The target is GAF domain-containing protein A from Dictyostelium discoideum.

Target sequence: MAEDLEISKGSKEEQYENLLPQIEGLLTGENNQIANLANVTAALKEQFNFFWVGFYLVDTENELVLAPFQGPIACTRIRKGRGVCGTAWQQEKTLIVPDVEKFPGHIACSSLSKSEIVLPLYKQGNIIGVLDVDSDKLNSFDEIDEKYLTQILKLLDN

Starting nanobody, numbered sequentially along its chain: QLQLQESGPGLVKPSETLSLTCTVSGGSISSSDYTWGWIRQPPGKGLEWIGHIFGSGPGYYNPSLENRVTISVDTSKNQFSLKLSSVTAADTAVYYCARGPAYIAVADAPDFDYRGQGTLVTVSS

A model of the two together, with the target as the first chain:
């Protein structure tokens, strides 16, 4: 069923542009949330080799729970307002963190993580979780990642 | 102690570019410990976030302004600046420079913990 992912080189923008229609194709015709979240993390990992990429989903009003991911083992639960993921959920905003050691209230879920981007995940206007992407290098994420990851997450809002 | 001081013209003609500078003393803008940004308060209205930046990184701006705004840094003078192009009377406001936490909140204001005294900029013929 799954097709081989075409991996591209070039600028970050060119890589996202090539990846986006392939992710759209992977998600077309599939309604199972777990399957779709798993394939998105797999595609992102394969294209960019991120240190860690995964989802956390709202489980209770005060906790996120670990959902599909690629990378080392991670925290299973994150409280609202705690760490980068909990803060992104609470604020409902994308956070770009060039140095996780400087983030107030940093949670070391991935001990080798140095920089991070976290984006809210929505379904029909309701926040249902976050996408968390970590790098083992400082300052790895910027407005290009924000732009394209937002578009990828909108594909999940079907 | 940390001080942020706005400077620049208090009167700008419509269609021209508003240009302000923030001079930082008691801290370094090139540090990765903080972000630096601009907010404004139009007469009779609440505070509106304009944008923020890490030292030499790209600026992140309020979407309602992003086509007209640039924030830039001069690390040699420990200053950062605001340029807002094509101004109209709606851009009349008190402008504040501010310090924020060590992350970028995209398309929205972070929690700024220090701000300057503010400078009124009037857009008028």
């Amino acid at each position: 069923m799954a097709e081989d992912l075409e991996i591209s080189k070039g600028s970050k923008e060119e890589q996202y542009e090539n990846l986006l229609p392939q992710i759209e194709g992977l998600l077309t015709g599939e309604n199972n949330q777990i399957a779709n979240l798993a394939n998105v993390t797999a595609a992102l990992k394969e294209q960019f080799n991120f240190f860690w990429v995964g989802f956390y989903l709202v489980d209770t009003e005060n906790e996120l729970v670990l959902a599909p991911f690629q990378g080392p083992i991670a925290c299973t639960r994150i409280r609202k307002g705690r760490g980068v993921c909990g803060t992104a959920w609470q604020q409902e905003k994308t956070l770009i963190v060039p140095d996780v050691e400087k983030f107030p209230g940093h949670i070391a879920c991935s001990s080798l993580s140095k920089s991070e981007i976290v984006l809210p995940l929505y379904k029909q206007g309701n926040i249902i979780g976050v996408l968390d992407v970590d790098s083992d290098k400082l300052n790895s994420f910027d407005e290009i990642d924000e732009k394209y990851l937002t578009q990828i997450l909108k594909l999940l809002d079907n | 102690q940390l001080q942020l001081q706005e400077s620049g013209p208090g009167l700008v003609k419509p269609s021209e570019t508003l240009s302000l500078t923030c001079t930082v003393s008691g801290g370094s803008i090139s540090s990765s410990d903080y972000t630096w940004g601009w907010i404004r308060q139009p007469p009779g209205k609440g505070l509106e976030w304009i944008g923020h930046i890490f030292g030499s990184g790209p600026g992140y701006y309020n979407p309602s302004l992003e086509n007209r705004v640039t924030i830039s840094v001069d690390t040699s003078k420990n200053q950062f600046s605001l340029k807002l192009s094509s101004v109209t009377a709606a851009d009349t406001a008190v402008y504040y420079c501010a310090r924020g936490p060590a992350y970028i909140a995209v398309a929205d204001a972070p929690d700024f913990d220090y701000r300057g005294q503010g400078t009124l900029v009037t857009v008028s013929s």

Every structure and binding outcome here comes from computation rather than experiment.

The first variant makes the replacements A102→M + V106→R in the binder's CDR3, and its predicted binding is far worse than that of the start, which remains the working design. Beforehand, A102 rests against target K102, while V106 forms a backbone hydrogen bond with target T94 and nestles among T94, I96 and E146. The variant cannot be placed reliably on the target. Both new side chains are much longer, so crowding is plausible, but either could be responsible.

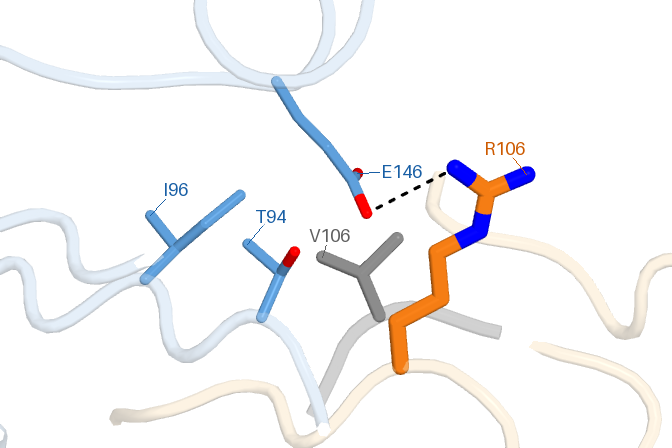
V106→R beside target T94, I96 and E146, with the old side chain in gray, the new one in orange and target residues in blue. These views use one predicted model apiece and draw its polar contacts as dashes; the discussion ignores those that don't recur across predictions.

Computed scoring of I104→M, also in CDR3, places it below the working design. Binder I104 pairs its backbone with that of target I96, but with methionine the model finds no dependable binding arrangement. Methionine could make the same backbone bond, so the branched shape of isoleucine may help hold this stretch extended against the target's strand.

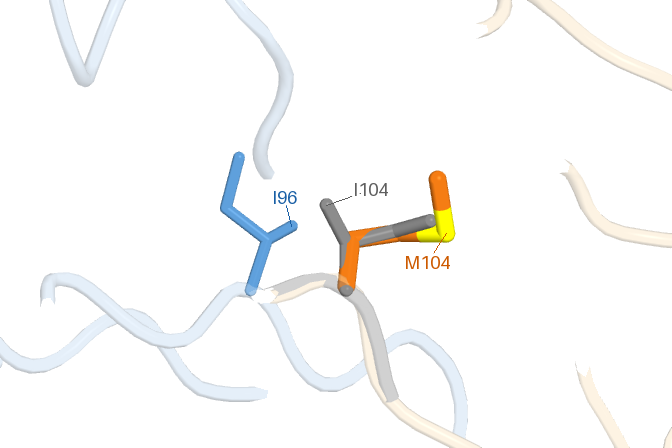
I104→M next to target I96.

With D33→Q + I104→M, the binder is expected to rank far below the working design. D33, in CDR1, forms a salt bridge with target K102 that neutral glutamine cannot reproduce, and the variant's position on the target is uncertain. The drop exceeds that of I104→M alone, suggesting that the negative charge contributes.

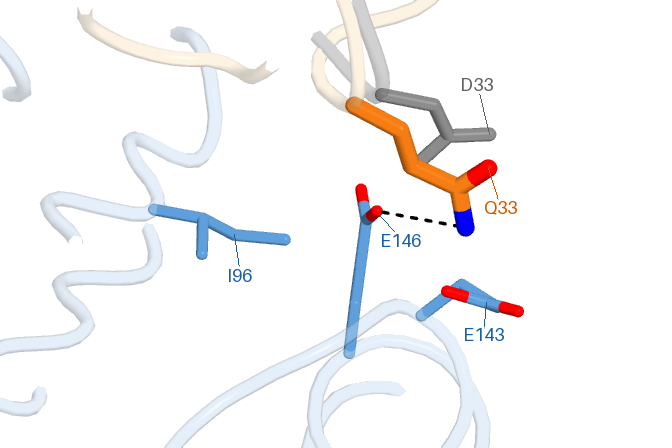
D33→Q, with the old binder laid onto the new pose and target I96, E143 and E146 drawn.

Against the working design, the F54→V + A105→N variant loses heavily on predicted affinity. F54, in CDR2, lies against target P98, whereas A105, in CDR3, only grazes target T94 and L95. No trustworthy complex emerges after the change. Valine may be too short to reach the proline, or polar asparagine may sit poorly beside the leucine, and the two effects cannot be separated.

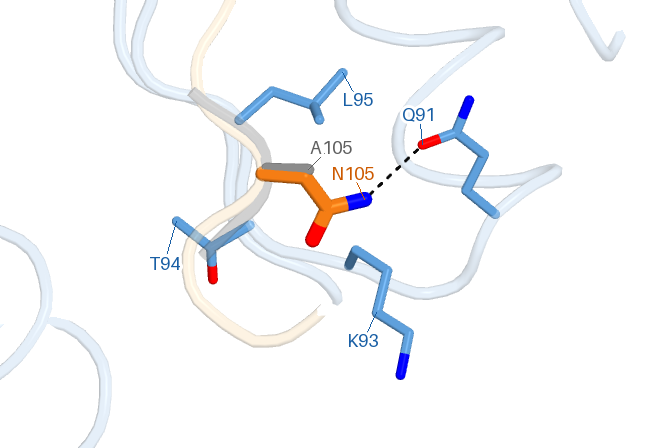
A105→N among target Q91, K93, T94 and L95.

Modelled binding after I104→V + V106→S is far worse than that of the working design. These two binder positions supply the backbone hydrogen bonds to target I96 and T94, and the variant has no reliable pose. Both replacements remove nonpolar surface, which may leave that backbone pairing poorly supported.

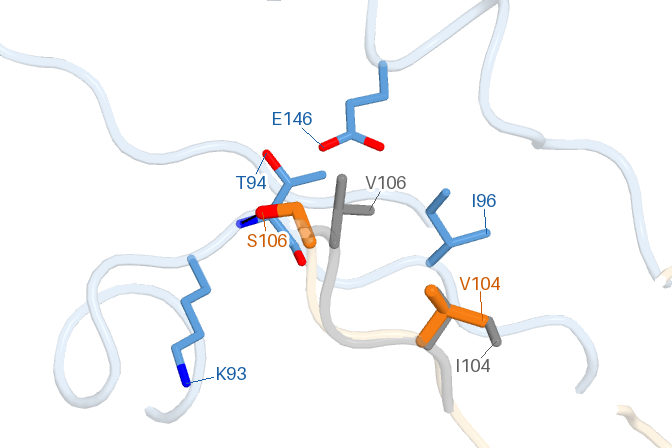
I104→V + V106→S alongside target K93, T94, I96 and E146.

Scoring of V106→S alone puts its predicted binding far below the working design. Valine's fit against target T94, I96 and E146 gives way to a complex too uncertain to interpret. This replacement is enough for a large loss without I104→V, probably because small, polar serine cannot cover the same patch.

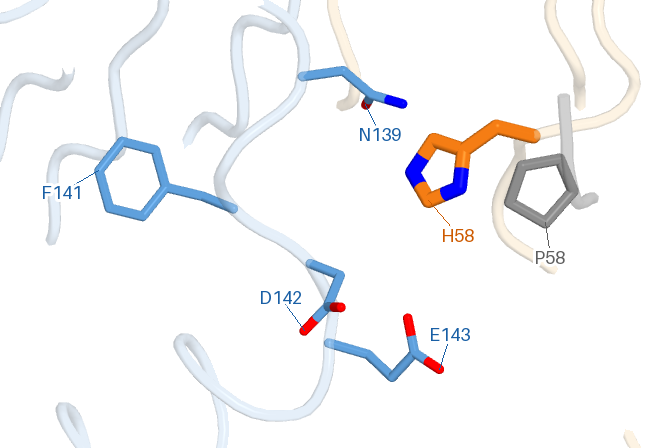
V106→S near target K93, T94, I96 and E146.

With P58→H in CDR2, the binder is predicted to rank below the working design. Proline sits against E143 in a target helix, whereas histidine only brushes target N139, F141, D142 and E143. Binder Y60 also loses its contact with target I96 and its hydrogen bond to the E143 backbone. Histidine seems to disturb this region without adding a firm interaction.

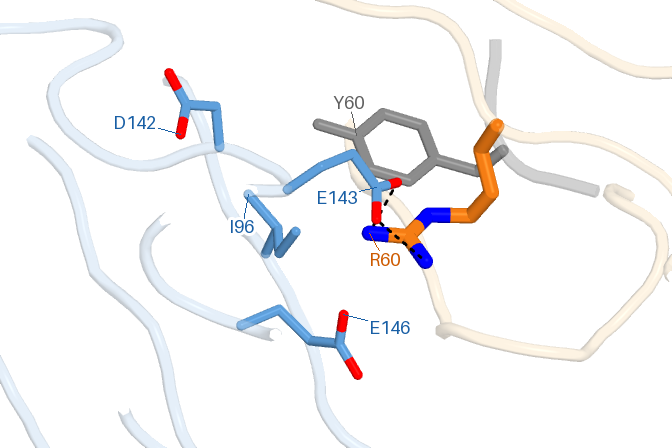
P58→H by target N139, F141, D142 and E143, with the old binder laid onto the new pose.

Against the working design, the Y60→R variant loses by a wide margin on computed affinity. This CDR2 tyrosine leans on target I96 and E143 and hydrogen bonds to the E143 backbone. Arginine might seem suited to the acidic surroundings, yet it yields no convincing pose. Positive charge here apparently cannot substitute for the ring's fit.

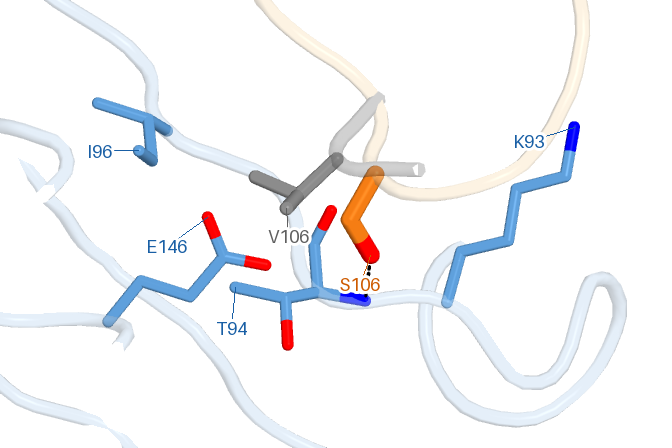
Y60→R with target I96, D142, E143 and E146.

Predicted binding after P58→R is better than that of the working design, and this variant takes its place. Where proline simply touches target E143, arginine forms a salt bridge with it and hydrogen bonds to target N139 and the F141 backbone. Binder Y60 gives up the same contacts as with P58→H, and binder A102 leaves target K102. Arginine's reach and dependable charge probably repay those losses in a way histidine cannot.

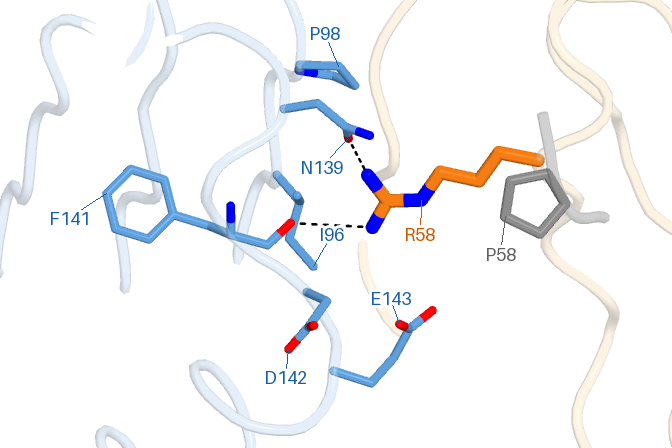
P58→R amid target I96, P98, N139, F141, D142 and E143, with the old binder laid onto the new pose.

Computed scoring of Y60→N places it below the working design, which now carries R58. Tyrosine still lies against target E143, but asparagine makes no lasting contact, and the R58 salt bridge disappears. The binder's CDR3 contacts shift too: P101 meets target P104, A102 returns to target K102, and Y103 trades target P104 for a hydrogen bond to target Q91. The tyrosine at 60 may therefore help position its neighbours.

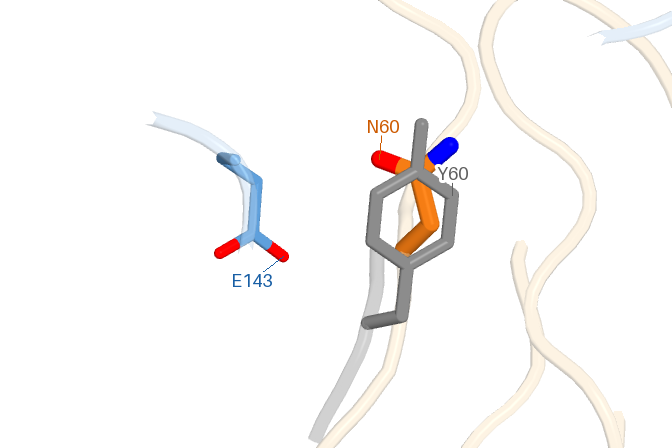
Y60→N opposite target E143.

With A105→V + A107→N in CDR3, the binder is expected to rank above the working design, and both replacements are kept. Alanine at 105 only skims target T94 and L95, while valine settles against K93 and L95, whose hydrocarbon portions suit a nonpolar partner. Binder position 107 goes from no stable contact to a faint one with target K93. The contacts point toward valine as the larger contributor, but no variant isolates it.

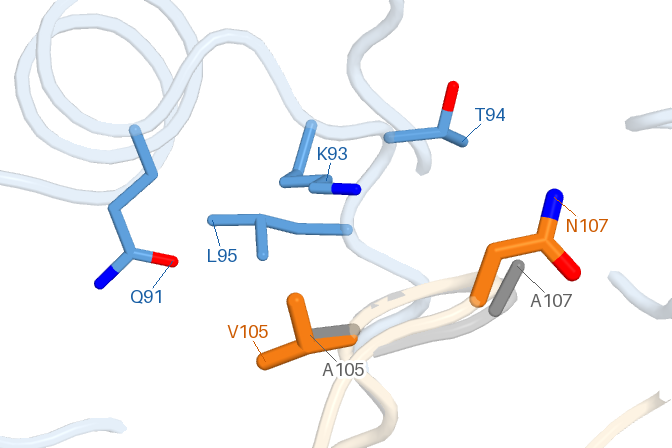
A105→V + A107→N beside target Q91, K93, T94 and L95.

Against this working design, the I104→F + V106→N variant loses badly on predicted affinity. Both backbone pairings survive, and phenylalanine adds packing against target I96 and P98. Asparagine hydrogen bonds to target E146 and the T94 backbone but lacks valine's contact with I96. The contacts alone do not explain so large a drop. Stripping water from asparagine or accommodating the bulky ring may cost more than the new interactions return.

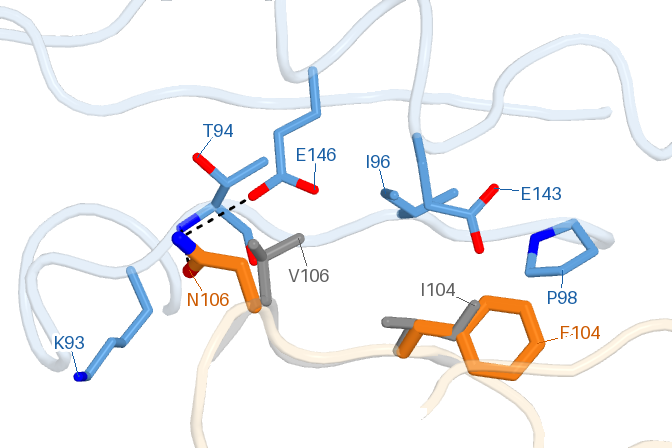
I104→F + V106→N with target K93, T94, I96, P98, E143 and E146.

Modelled binding after G59→P in CDR2 is slightly better than that of the working design, so proline is carried forward. Neither residue holds a contact with the target, although binder D33 now also packs against target K102. Proline restricts a backbone that glycine leaves flexible, and may steady the segment between binder R58 and Y60.

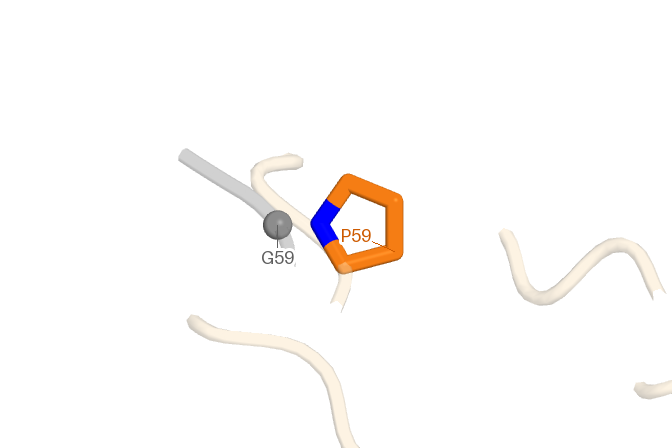
G59→P, with no target residue close enough to be drawn.

Scoring of V106→S in this newer background predicts binding below the working design. Serine keeps the backbone bond and packing with target T94 and hydrogen bonds to target E146, but no longer packs against I96 or E146. Binder Y60 gains contact with target E143, while binder D108 loses its salt bridge to target K93. As with asparagine, a polar bond appears to be a poor exchange for covering I96.

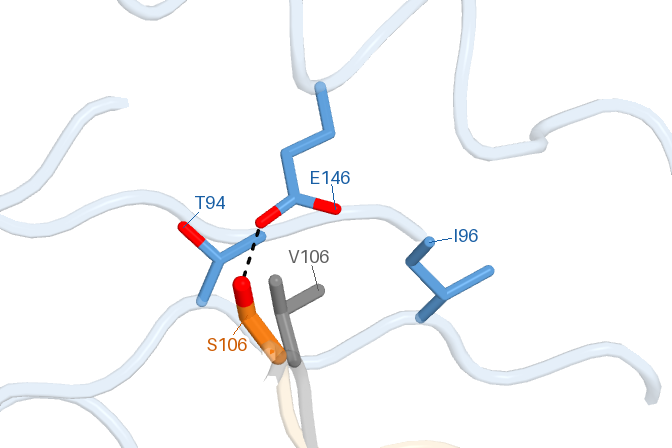
V106→S facing target T94, I96 and E146.

With Y103→I + V105→A, the binder is predicted to rank far below the working design. Binder Y103 spreads across target L95, V97, F103 and P104, whereas isoleucine reaches only V97 and F103. Alanine at 105 reduces the packing against target K93 and L95 to a light touch, and binder I104 loses contact with target P98. New hydrogen bonds from the binder's A109 backbone to target K93, and from binder D111 to target Q91, do not compensate. Both replacements shrink the nonpolar interface, so they may share the cost.

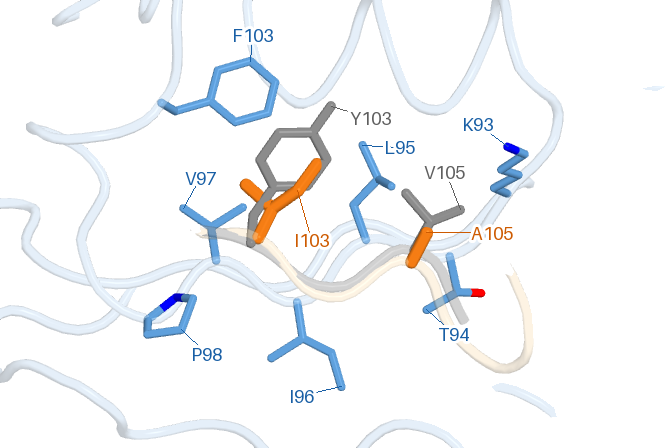
Y103→I + V105→A over target K93, T94, L95, I96, V97, P98 and F103.

The best design overall carries P58→R + G59→P + A105→V + A107→N. It is predicted to bind far better than the start, and its interface is modelled with confidence.

Final sequence: QLQLQESGPGLVKPSETLSLTCTVSGGSISSSDYTWGWIRQPPGKGLEWIGHIFGSGRPYYNPSLENRVTISVDTSKNQFSLKLSSVTAADTAVYYCARGPAYIVVNDAPDFDYRGQGTLVTVSS

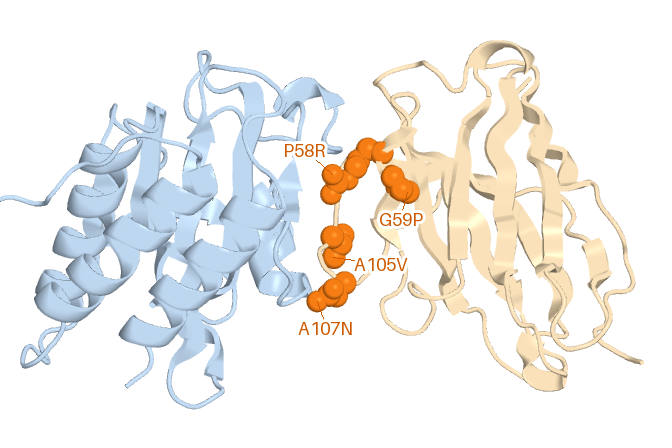
The whole final complex, with the target pale blue, the binder pale orange and side chains that differ from the start as orange spheres.

The predictions favor a binder whose CDR3 runs along target K93 to P98, pairing its backbone at 104 and 106 with target I96 and T94. Nonpolar packing surrounds those bonds: a broad aromatic residue at binder 103 covers target L95, V97, F103 and P104, followed by isoleucine at 104 and valines at 105 and 106. Around this core, the favored charges complement the target's, with binder D33 meeting K102, binder D108 meeting K93 and binder R58 meeting E143. In CDR2, tyrosine is preferred at 60, and proline at 59 adds a little.

The predictions argue against serine at binder 106, methionine at 104, histidine at 58, and arginine or asparagine at 60. Other polar residues at 106, smaller side chains at 54 or 103, and loss of the charge at 33 also look unfavorable, though they appear only in combined replacements. Across these variants, extra hydrogen bonds do not rescue predicted binding when the nonpolar core loses its fit.